Client: Which surface of the target does this binder cover? The target is the flagellar protein FlgN from Gammaproteobacteria, possibly a single domain of it, and the binder is a minibinder of 90 residues.
Target sequence: MPDQITANTAKEIEILFVEGISLSSKLEFTLDNERQALENQDRHRLETLSELKSNQLDLLSSNDHQLIDMLTKSGIPKEVNGIDTLISLTPLKQQTELFKLWDNHKVKLKACKEKNIINGRIIERSRSVVDHLLNIINSGGPPQASLYEASGKSNPQEGSRTIAKA
Starting binder: MTIEEARAEAQRLAREFKELAENPPDDDEEFWRIYRRLKAELLRVLRSLSEAAREATDKKTKVMIQIVVHDLEEAAGWYFQAIRERLRRQ

Backbone model:
């Protein structure tokens, strides 16, 4: 049988969750700024944000390691629902708040992961854009009404084009 | 060419194609001579950046390439604008 978690240890878990939510909220804001800097070609700001993002990720990693250490100290296997198991061993009066904090933390982490994936895709699409420009300029073909089709940003025939004024 | 050089060239080409679109020479031979020269220069920059993009392995370089690509998109926009305006006058 896993050991019960003391109220003091449950308070430590609460502090780690609150800290984790704060860190992931700050990271989410940094990722939003990175997106804007990519869209605005702001090299200096991107370099500053890269350093800040790295520091924020280090702090999140430290927070995660402390949570994992609590699993180990409590004899809970490091598996997918280990944190849920950890919370279920805390005093009943603390469990509801701990589950709410853990859910909020997971939501924030998911948002950070999704935004980081999007920013990475923006960076990786540059090769495709270069090849497309090479093709349309080399062919000498007439410009289309819509030069680019991006999923969520499709601009069919409307004046969504700085290039369409060409 | 280096990525820094490619960025400088992309920004110059955007300015020169914009000038060609907004204040073209009246003489057709002069217009097409300038246009063909700038097109060749734009293609040279695009080819150089395409090679750099295929070879890039680090995030800092990839971010720099993305910045140059946006400048090249602006230059290409003015490239198409210049030809569109000239053909409209015919």
């Amino acid at each position: 049988m896993p050991d019960q978690i003391t109220a003091n240890t449950a308070k430590e878990i609460e502090i780690l969750f609150v800290e984790g939510i704060s860190l992931s909220s700050k990271l989410e804001f940094t990722l939003d700024n990175e997106r804007q800097a990519l869209e605005n070609q702001d090299r200096h700001r991107l370099e500053t944000l890269s350093e800040l993002k790295s520091n924020q990720l280090d702090l999140l990693s430290s927070n995660d390691h402390q949570l994992i250490d609590m699993l180990t100290k409590s004899g809970i296997p490091k598996e997918v629902n280990g944190i849920d198991t950890l919370i279920s061993l805390t005093p009943l009066k603390q469990q509801t708040e701990l589950f709410k904090l853990w859910d909020n933390h997971k939501v924030k982490l998911k948002a950070c992961k999704e935004k980081n994936i999007i920013n990475g895709r923006i960076i990786e699409r540059s090769r495709s854009v270069v090849d497309h420009l090479l093709n349309i300029i080399n062919s000498g073909g007439p410009p289309q009404a819509s030069l680019y089709e991006a999923s969520g940003k499709s601009n069919p025939q409307e004046g969504s084009r700085t290039i369409a004024k060409a | 060419m280096t990525i820094e050089e490619a960025r400088a060239e992309a920004q110059r080409l955007a300015r020169e194609f914009k000038e060609l679109a907004e204040n073209p020479p009246d003489d057709d031979e002069e217009f097409w001579r300038i246009y063909r020269r700038l097109k060749a220069e734009l293609l040279r920059v695009l080819r150089s950046l395409s090679e750099a993009a295929r070879e890039a392995t680090d995030k800092k370089t990839k971010v720099m390439i993305q910045i140059v690509v946006h400048d090249l998109e602006e230059a290409a926009g003015w490239y198409f604008q210049a030809i569109r305006e000239r053909l409209r006058r015919q």

Consultant: It covers a face built mostly from target helices. One part is greasy, with the target's Val130, Leu133, Leu134, Ile136 and Ile137. Around it lie charged residues, including the target's Arg43, Lys53, Glu124 and Asp131. The binder's second and third helices make most of the contacts, while Glu4 on its first helix forms a salt bridge with the target's Arg43. All structures and effects discussed here are a structural model's predictions: plausible, but not verified by experiment.

Client: Start with L46E/K60R, on the second and third helices. What happens?

Consultant: L46E/K60R comes out behind the starting design in the prediction, so neither edit is kept. The binder's Leu46 rests against the target's Leu133 and Leu134, while Lys60 only grazes Glu47. The mutant's interface isn't placed reliably, so its new contacts can't be read. A likely factor is the negative charge of Glu46 facing a greasy patch, though the two edits aren't separated.

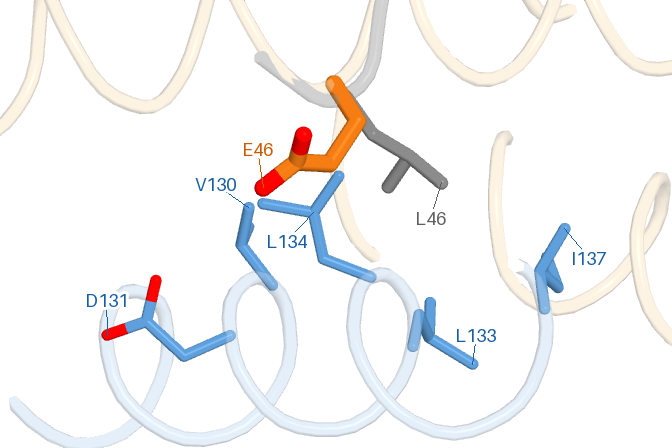
L46E laid onto the earlier design's pose, with the old side chain gray, the new one orange, and the target's Val130, Asp131, Leu133, Leu134 and Ile137 blue. Dashes in these pictures mark polar contacts in a single prediction; the discussion ignores those that don't recur across predictions.

Client: And R7L, on the first helix?

Consultant: R7L scores level with the best design so far, and the edit isn't carried forward. Arg7 has no steady contact with the target in this design, and Leu7 gains only a faint touch on the target's Arg43. With so little changing at the interface, a flat result is unsurprising.

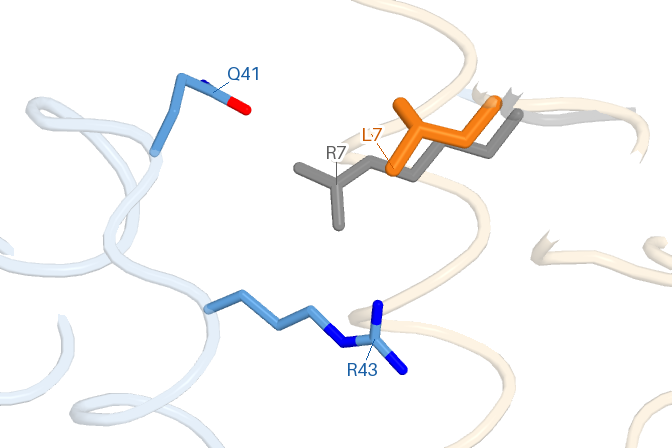
R7L beside the target's Gln41 and Arg43.

Client: Does Y35R, on the second helix, alter anything?

Consultant: The predicted effect of Y35R is essentially nil, and the best design so far stays as it is. Neither Tyr35 nor Arg35 holds a steady contact with the target. This position seems to lie outside the working interface, which would explain its tolerance of such a large change in chemistry.

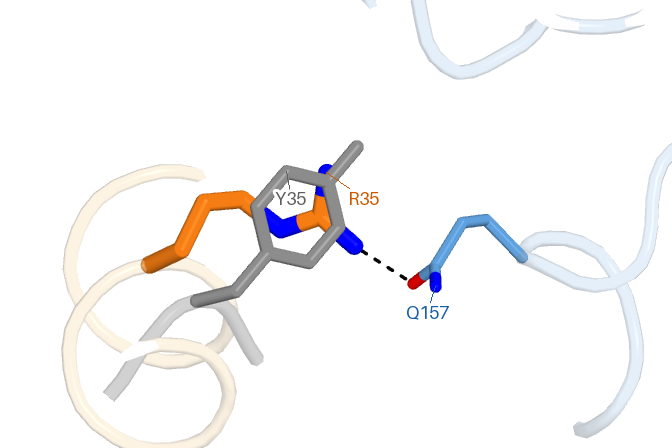
Y35R, with the target's Gln157 drawn.

Client: Next is R54M/K62N, again one edit on each of the second and third helices.

Consultant: R54M/K62N is inferior by the score and is dropped. Arg54 has only light contact with the target's Arg127 and Asp131. Lys62 does more, lying against Ile123 and Glu124 and forming a salt bridge with Glu124. Asn carries no charge, so it can't replace that salt bridge, which may contribute to the loss. The model gives no dependable view of the new contacts, and the pair leaves each edit's share unknown.

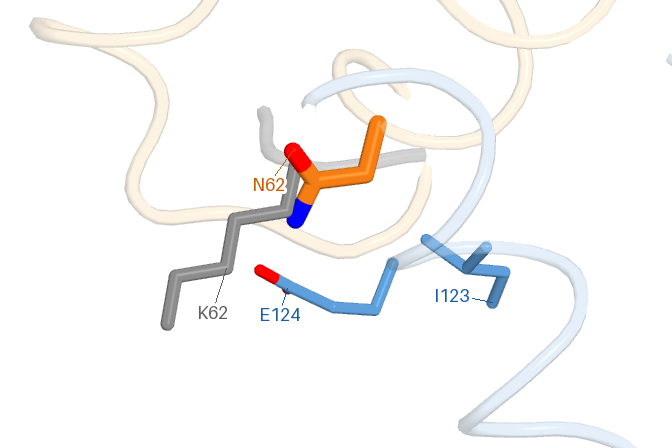
K62N near the target's Ile123 and Glu124.

Client: What if two greasy residues become arginines, as in L43R/I67R?

Consultant: L43R/I67R scores below the best design so far, which remains unchanged. Leu43, on the second helix, sits against the target's Ile137 and Asn138. Ile67, on the third, lies against the target's Arg43. The likely trouble is charge: one new arginine faces a greasy residue, the other a residue that is already positive. The mutant's own contacts are too uncertain to describe, and the edits aren't tested apart.

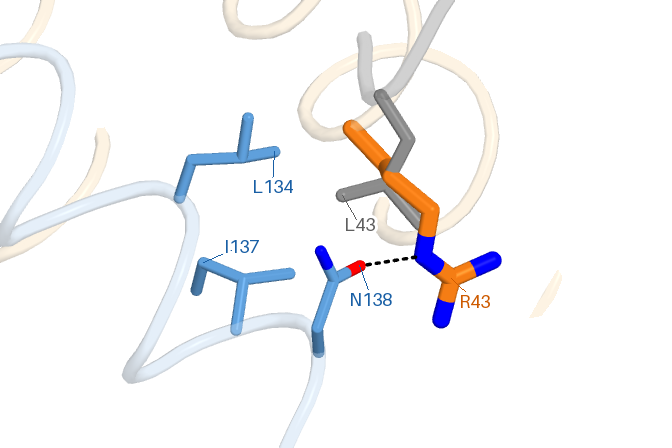
L43R, with the target's Leu134, Ile137 and Asn138.

Client: Back to position 46, with an aromatic this time: L46Y alone?

Consultant: L46Y falls behind in the prediction, and Leu46 stays. The edit replaces a side chain that touches the target's Leu133 and Leu134 with a larger one bearing a polar hydroxyl. No trustworthy interface is modelled for Tyr46, so the contacts don't show why it does worse.

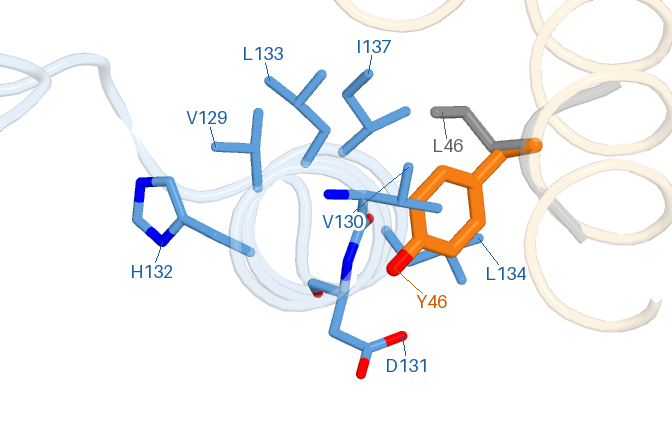
L46Y laid onto the earlier design's pose, among the target's Val129, Val130, Asp131, His132, Leu133, Leu134 and Ile137.

Client: How does L49P/F80S fare?

Consultant: The predicted effect of L49P/F80S is negative, and both edits are discarded. In the best design so far, Leu49 on the second helix meets the target's Val130, and Phe80 on the third covers Ile136 and Ile137. Serine is small and polar, so it probably leaves that greasy pair poorly covered. Proline also tends to disrupt helices, so the blame can't be divided, and the new interface remains unresolved.

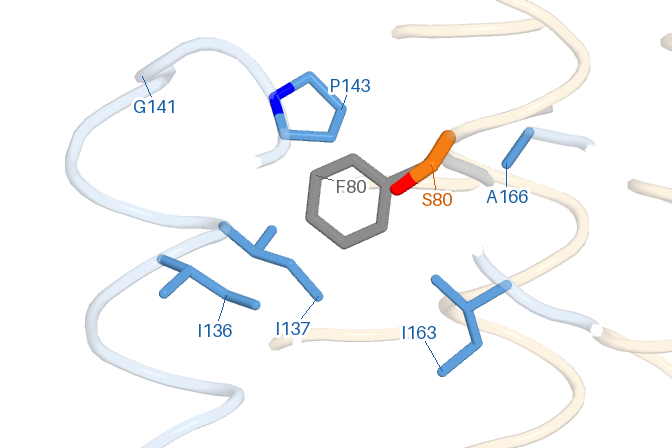
F80S laid onto the earlier design's pose, near the target's Ile136, Ile137, Gly141, Pro143, Ile163 and Ala166.

Client: Then L49F, which keeps position 49 greasy?

Consultant: L49F is inferior by the score, and Leu49 is retained. The old side chain rests against the target's Val130; for Phe49, the model offers no settled arrangement. Since both residues are greasy, polarity isn't the issue. The extra bulk may be, but the contacts don't establish it.

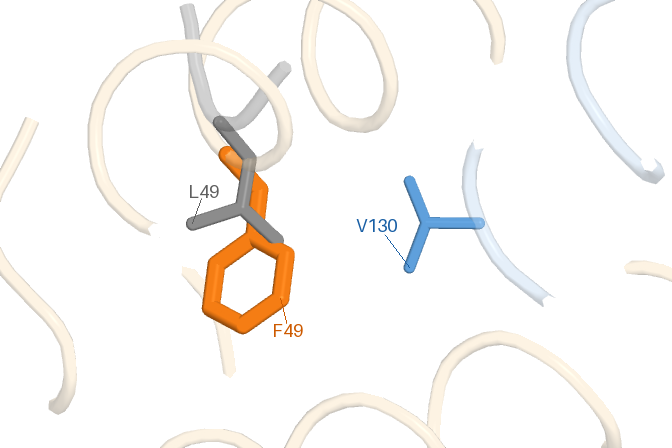
L49F beside the target's Val130.

Client: What about E4N/F80V, on the first and third helices?

Consultant: E4N/F80V comes out behind, so neither edit goes forward. Glu4 forms a salt bridge with the target's Arg43, which an uncharged asparagine can't keep. Valine is also smaller than the Phe80 that covers Ile136 and Ile137. Either loss could matter, but this mutant can't say which, and its predicted interface is too unsure to help.

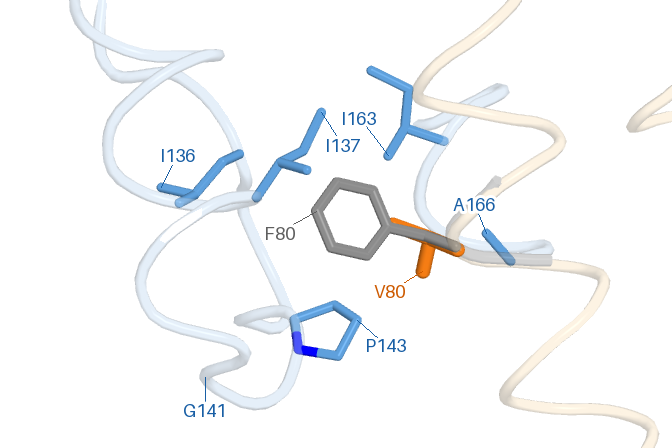
F80V laid onto the earlier design's pose, with the target's Ile136, Ile137, Gly141, Pro143, Ile163 and Ala166.

Client: Does F80L, on its own, settle anything about position 80?

Consultant: It does to a degree: F80L scores below the best design so far, and Phe80 stays. Leucine is greasy too, so greasiness alone doesn't seem to be enough against the target's Ile136 and Ile137. Phenylalanine's larger aromatic ring is probably part of what counts, although the contacts of Leu80 can't be read with confidence.

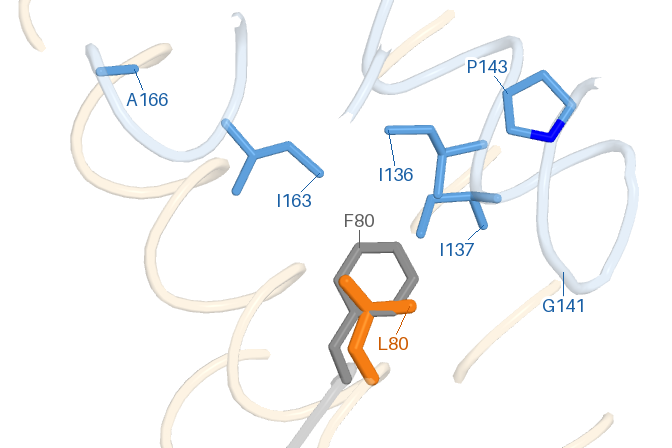
F80L, with the target's Ile136, Ile137, Gly141, Pro143, Ile163 and Ala166.

Client: Right beside it, what does Q81F do?

Consultant: Q81F makes no real difference by the score, and it isn't adopted. Neither Gln81 nor Phe81 keeps a steady contact with the target. An added aromatic ring presumably offers little here because it has no stable partner.

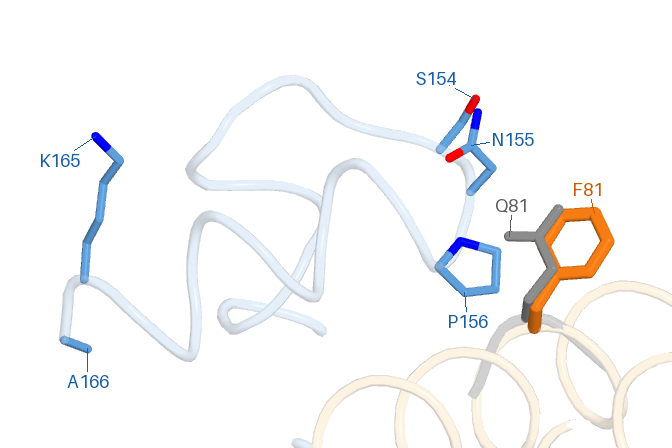
Q81F near the target's Ser154, Asn155, Pro156, Lys165 and Ala166.

Client: Now Y35R returns together with H70M, on the third helix.

Consultant: Y35R/H70M scores above the best design so far and replaces it, so both edits carry forward. His70 hydrogen-bonds to the target's Gln41 and lies against it. Met70 gives up that bond but reaches Gln41, Arg43 and Leu46 of the target. Elsewhere, the binder's Glu74 gains a salt bridge with Arg43, Lys59 is no longer close to the like-charged Lys53, and Val63 loses its contact with the target's Leu46. Because Y35R alone is neutral, H70M probably supplies most of the gain, plausibly through its wider greasy contact.

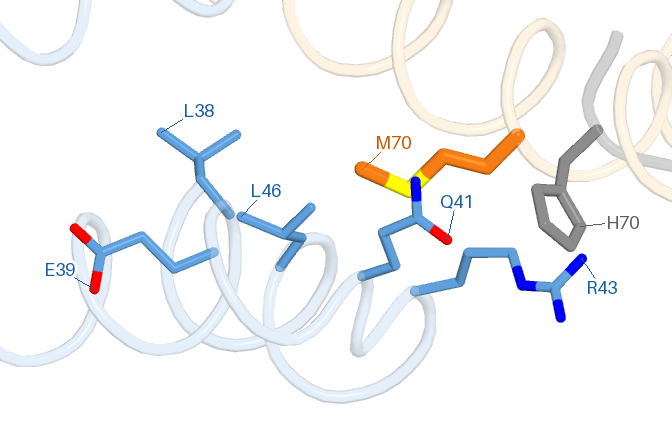
H70M among the target's Leu38, Glu39, Gln41, Arg43 and Leu46.

Client: With those two in place, how does L46W/W78Y do?

Consultant: L46W/W78Y is superior by the score, and both edits join the best design so far. Trp46 touches the target's Asp131, Leu134 and Asn135 and hydrogen-bonds to Asp131, where Leu46 met Leu133 and Leu134. Position 78, on the third helix, has no steady target contact before or after. The binder also shifts: Leu42 moves from Ile137 to Leu134, and Leu49 loses Val130. Trp46's broad ring and its polar bond may help, but W78Y is never tested alone.

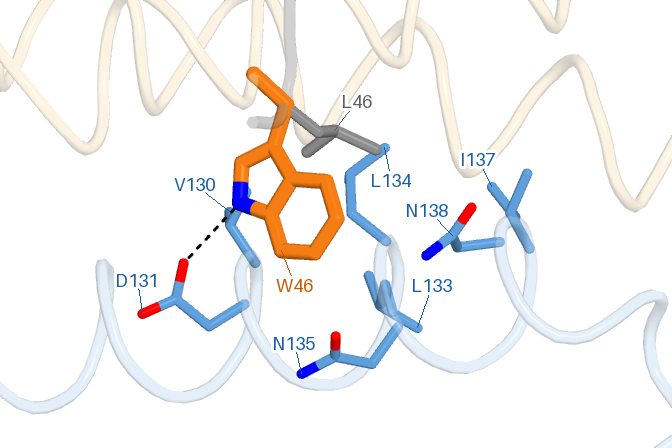
L46W, with the target's Val130, Asp131, Leu133, Leu134, Asn135, Ile137 and Asn138.

Client: Try Q66K/F80D, both on the third helix.

Consultant: Q66K/F80D comes out far behind in the prediction and is rejected. Gln66 sits against the target's Ile123 and hydrogen-bonds to Ser126. Lys66 still finds partners, touching Leu38 and Ile123 and bonding to the backbone of Ile122. Asp80, however, only skims Ile136, where Phe80 covers both Ile136 and Ile137. A charged residue in that greasy spot is the likelier problem, though the edits come as a pair. The binder shifts as well, and Trp46 loses its hydrogen bond to Asp131.

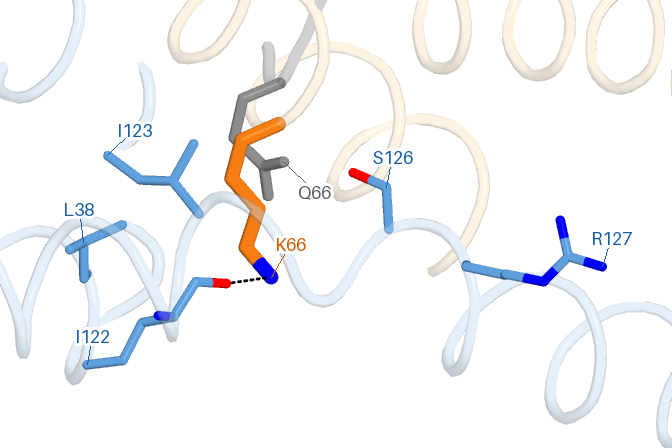
Q66K near the target's Leu38, Ile122, Ile123, Ser126 and Arg127.

Client: What does K59I do, at the start of the third helix?

Consultant: The predicted effect of K59I is positive, and the edit is carried forward. Lys59 merely brushes the target's Leu57, whereas Ile59 lies against Ser50 and Lys53. Losing a positive charge near the target's Lys53 is a reasonable explanation. In the slightly shifted pose, Trp46 trades Asn135 for Val130, and the binder's Lys60 now meets the target's Glu51.

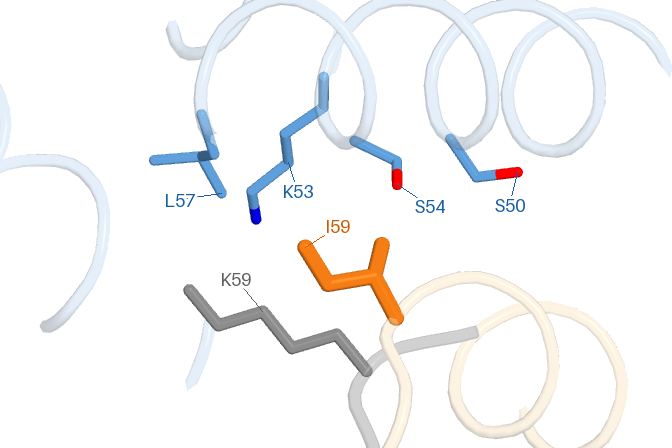
K59I, with the target's Ser50, Lys53, Ser54 and Leu57.

Client: And R35L/W46L, which puts leucine back at position 46?

Consultant: R35L/W46L scores far below the best design so far, so Arg35 and Trp46 remain. Leu46 touches the target's Val130, Leu133 and Leu134, but it can't make Trp46's hydrogen bond to Asp131. Leu35 just grazes Pro142. Although Leu49 regains Val130, Lys39 loses its bond to the backbone of Ile137, and Ile59 loses Ser50. The missing polar bond at 46 may matter, but R35L changes at the same time.

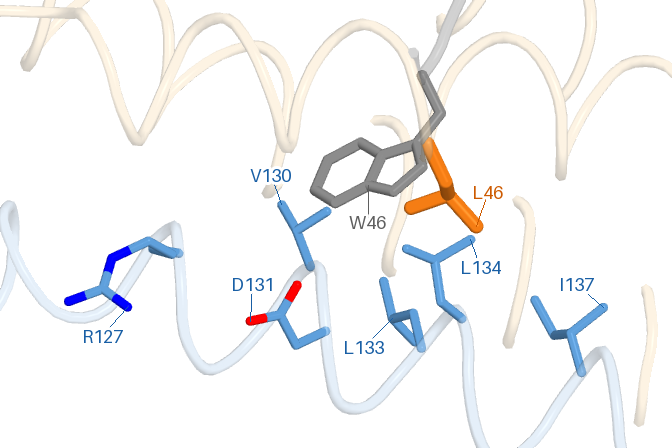
W46L among the target's Arg127, Val130, Asp131, Leu133, Leu134 and Ile137.

Client: How about K60V/F80D?

Consultant: K60V/F80D is far inferior by the score, and neither edit is kept. Lys60 forms a salt bridge with the target's Glu51, and Phe80 covers Leu133, Ile136 and Ile137. Valine has no charge to offer Glu51, while aspartate brings one into a greasy pocket; both changes look unfavorable. How much each costs is unclear, and the mutant's interface isn't modelled reliably.

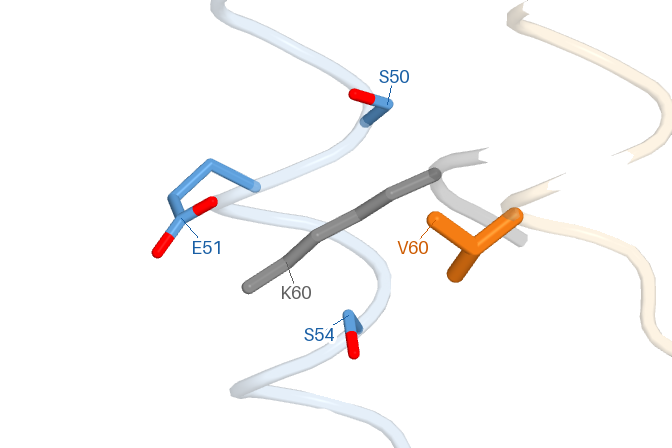
K60V laid onto the earlier design's pose, near the target's Ser50, Glu51 and Ser54.

Client: Consider K39Y/M64H, on the second and third helices.

Consultant: K39Y/M64H lands far behind in the prediction and goes no further, despite an apparently richer set of contacts. Lys39 lies against the target's Ile137 and bonds to its backbone. Tyr39 touches Ile137 and Asn138, with hydrogen bonds to Asn138 and to the backbones of Leu134 and Asn138. His64 bonds to Glu47, which Met64 only grazes. Meanwhile, the binder's Arg7 loses its salt bridge with Glu47, Leu43 loses Asn138, and Val69 loses Val130. These losses don't clearly account for so large a drop.

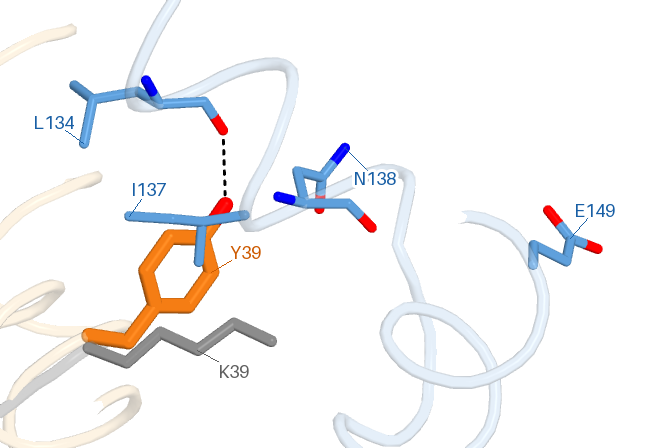
K39Y, with the target's Leu134, Ile137, Asn138 and Glu149.

Client: So which design stands as the overall best?

Consultant: It is the one carrying Y35R, H70M, L46W, W78Y and K59I, and it scores far above the starting design in the prediction.
Final binder: MTIEEARAEAQRLAREFKELAENPPDDDEEFWRIRRRLKAELLRVWRSLSEAAREATDIKTKVMIQIVVMDLEEAAGYYFQAIRERLRRQ

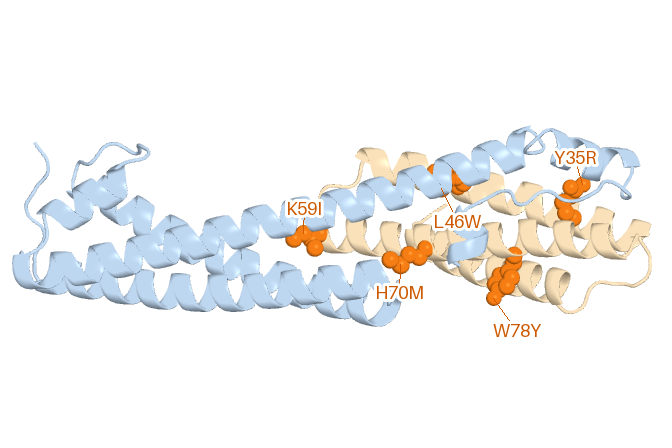
The whole final complex, with the target pale blue, the binder pale orange, and the side chains that differ from the start shown as orange spheres.

Client: What, then, does this target want from a binder?

Consultant: Above all, the predictions favor phenylalanine at position 80, against the target's Leu133, Ile136 and Ile137. Leucine alone does worse there, and valine, serine and aspartate all appear in mutants that fall behind. At position 46, they favor tryptophan, which combines greasy contact with a hydrogen bond to Asp131. Glutamate, tyrosine and a return to leucine all fare worse, though only tyrosine is tested alone, so being aromatic isn't sufficient.

Greasy side chains also suit positions 43 and 67, where a pair of arginines does poorly, and position 70, where methionine spans Leu38, Gln41, Arg43 and Leu46. Isoleucine fits position 59 better than lysine, beside the target's Lys53. Leucine is preferred to phenylalanine at 49 in the starting design, although its contact with Val130 is absent from the final one.

Charge helps where it finds its opposite. Lys60 pairs with the target's Glu51, Arg7 with Glu47, and Asp71 and Glu74 with Arg43. Support for Lys60 comes only from a paired mutant. R7L is neutral, but it is tried before Arg7 has that partner, and the two acidic positions are never varied. Lys39 and Gln66 also look worth keeping, with the same caution about paired edits.

What to avoid is charge in the greasy patch, or like charges facing each other. Edits at 35 and 81, which lack steady contacts, change little when made alone. Finally, more contacts don't guarantee a better prediction, as K39Y/M64H shows.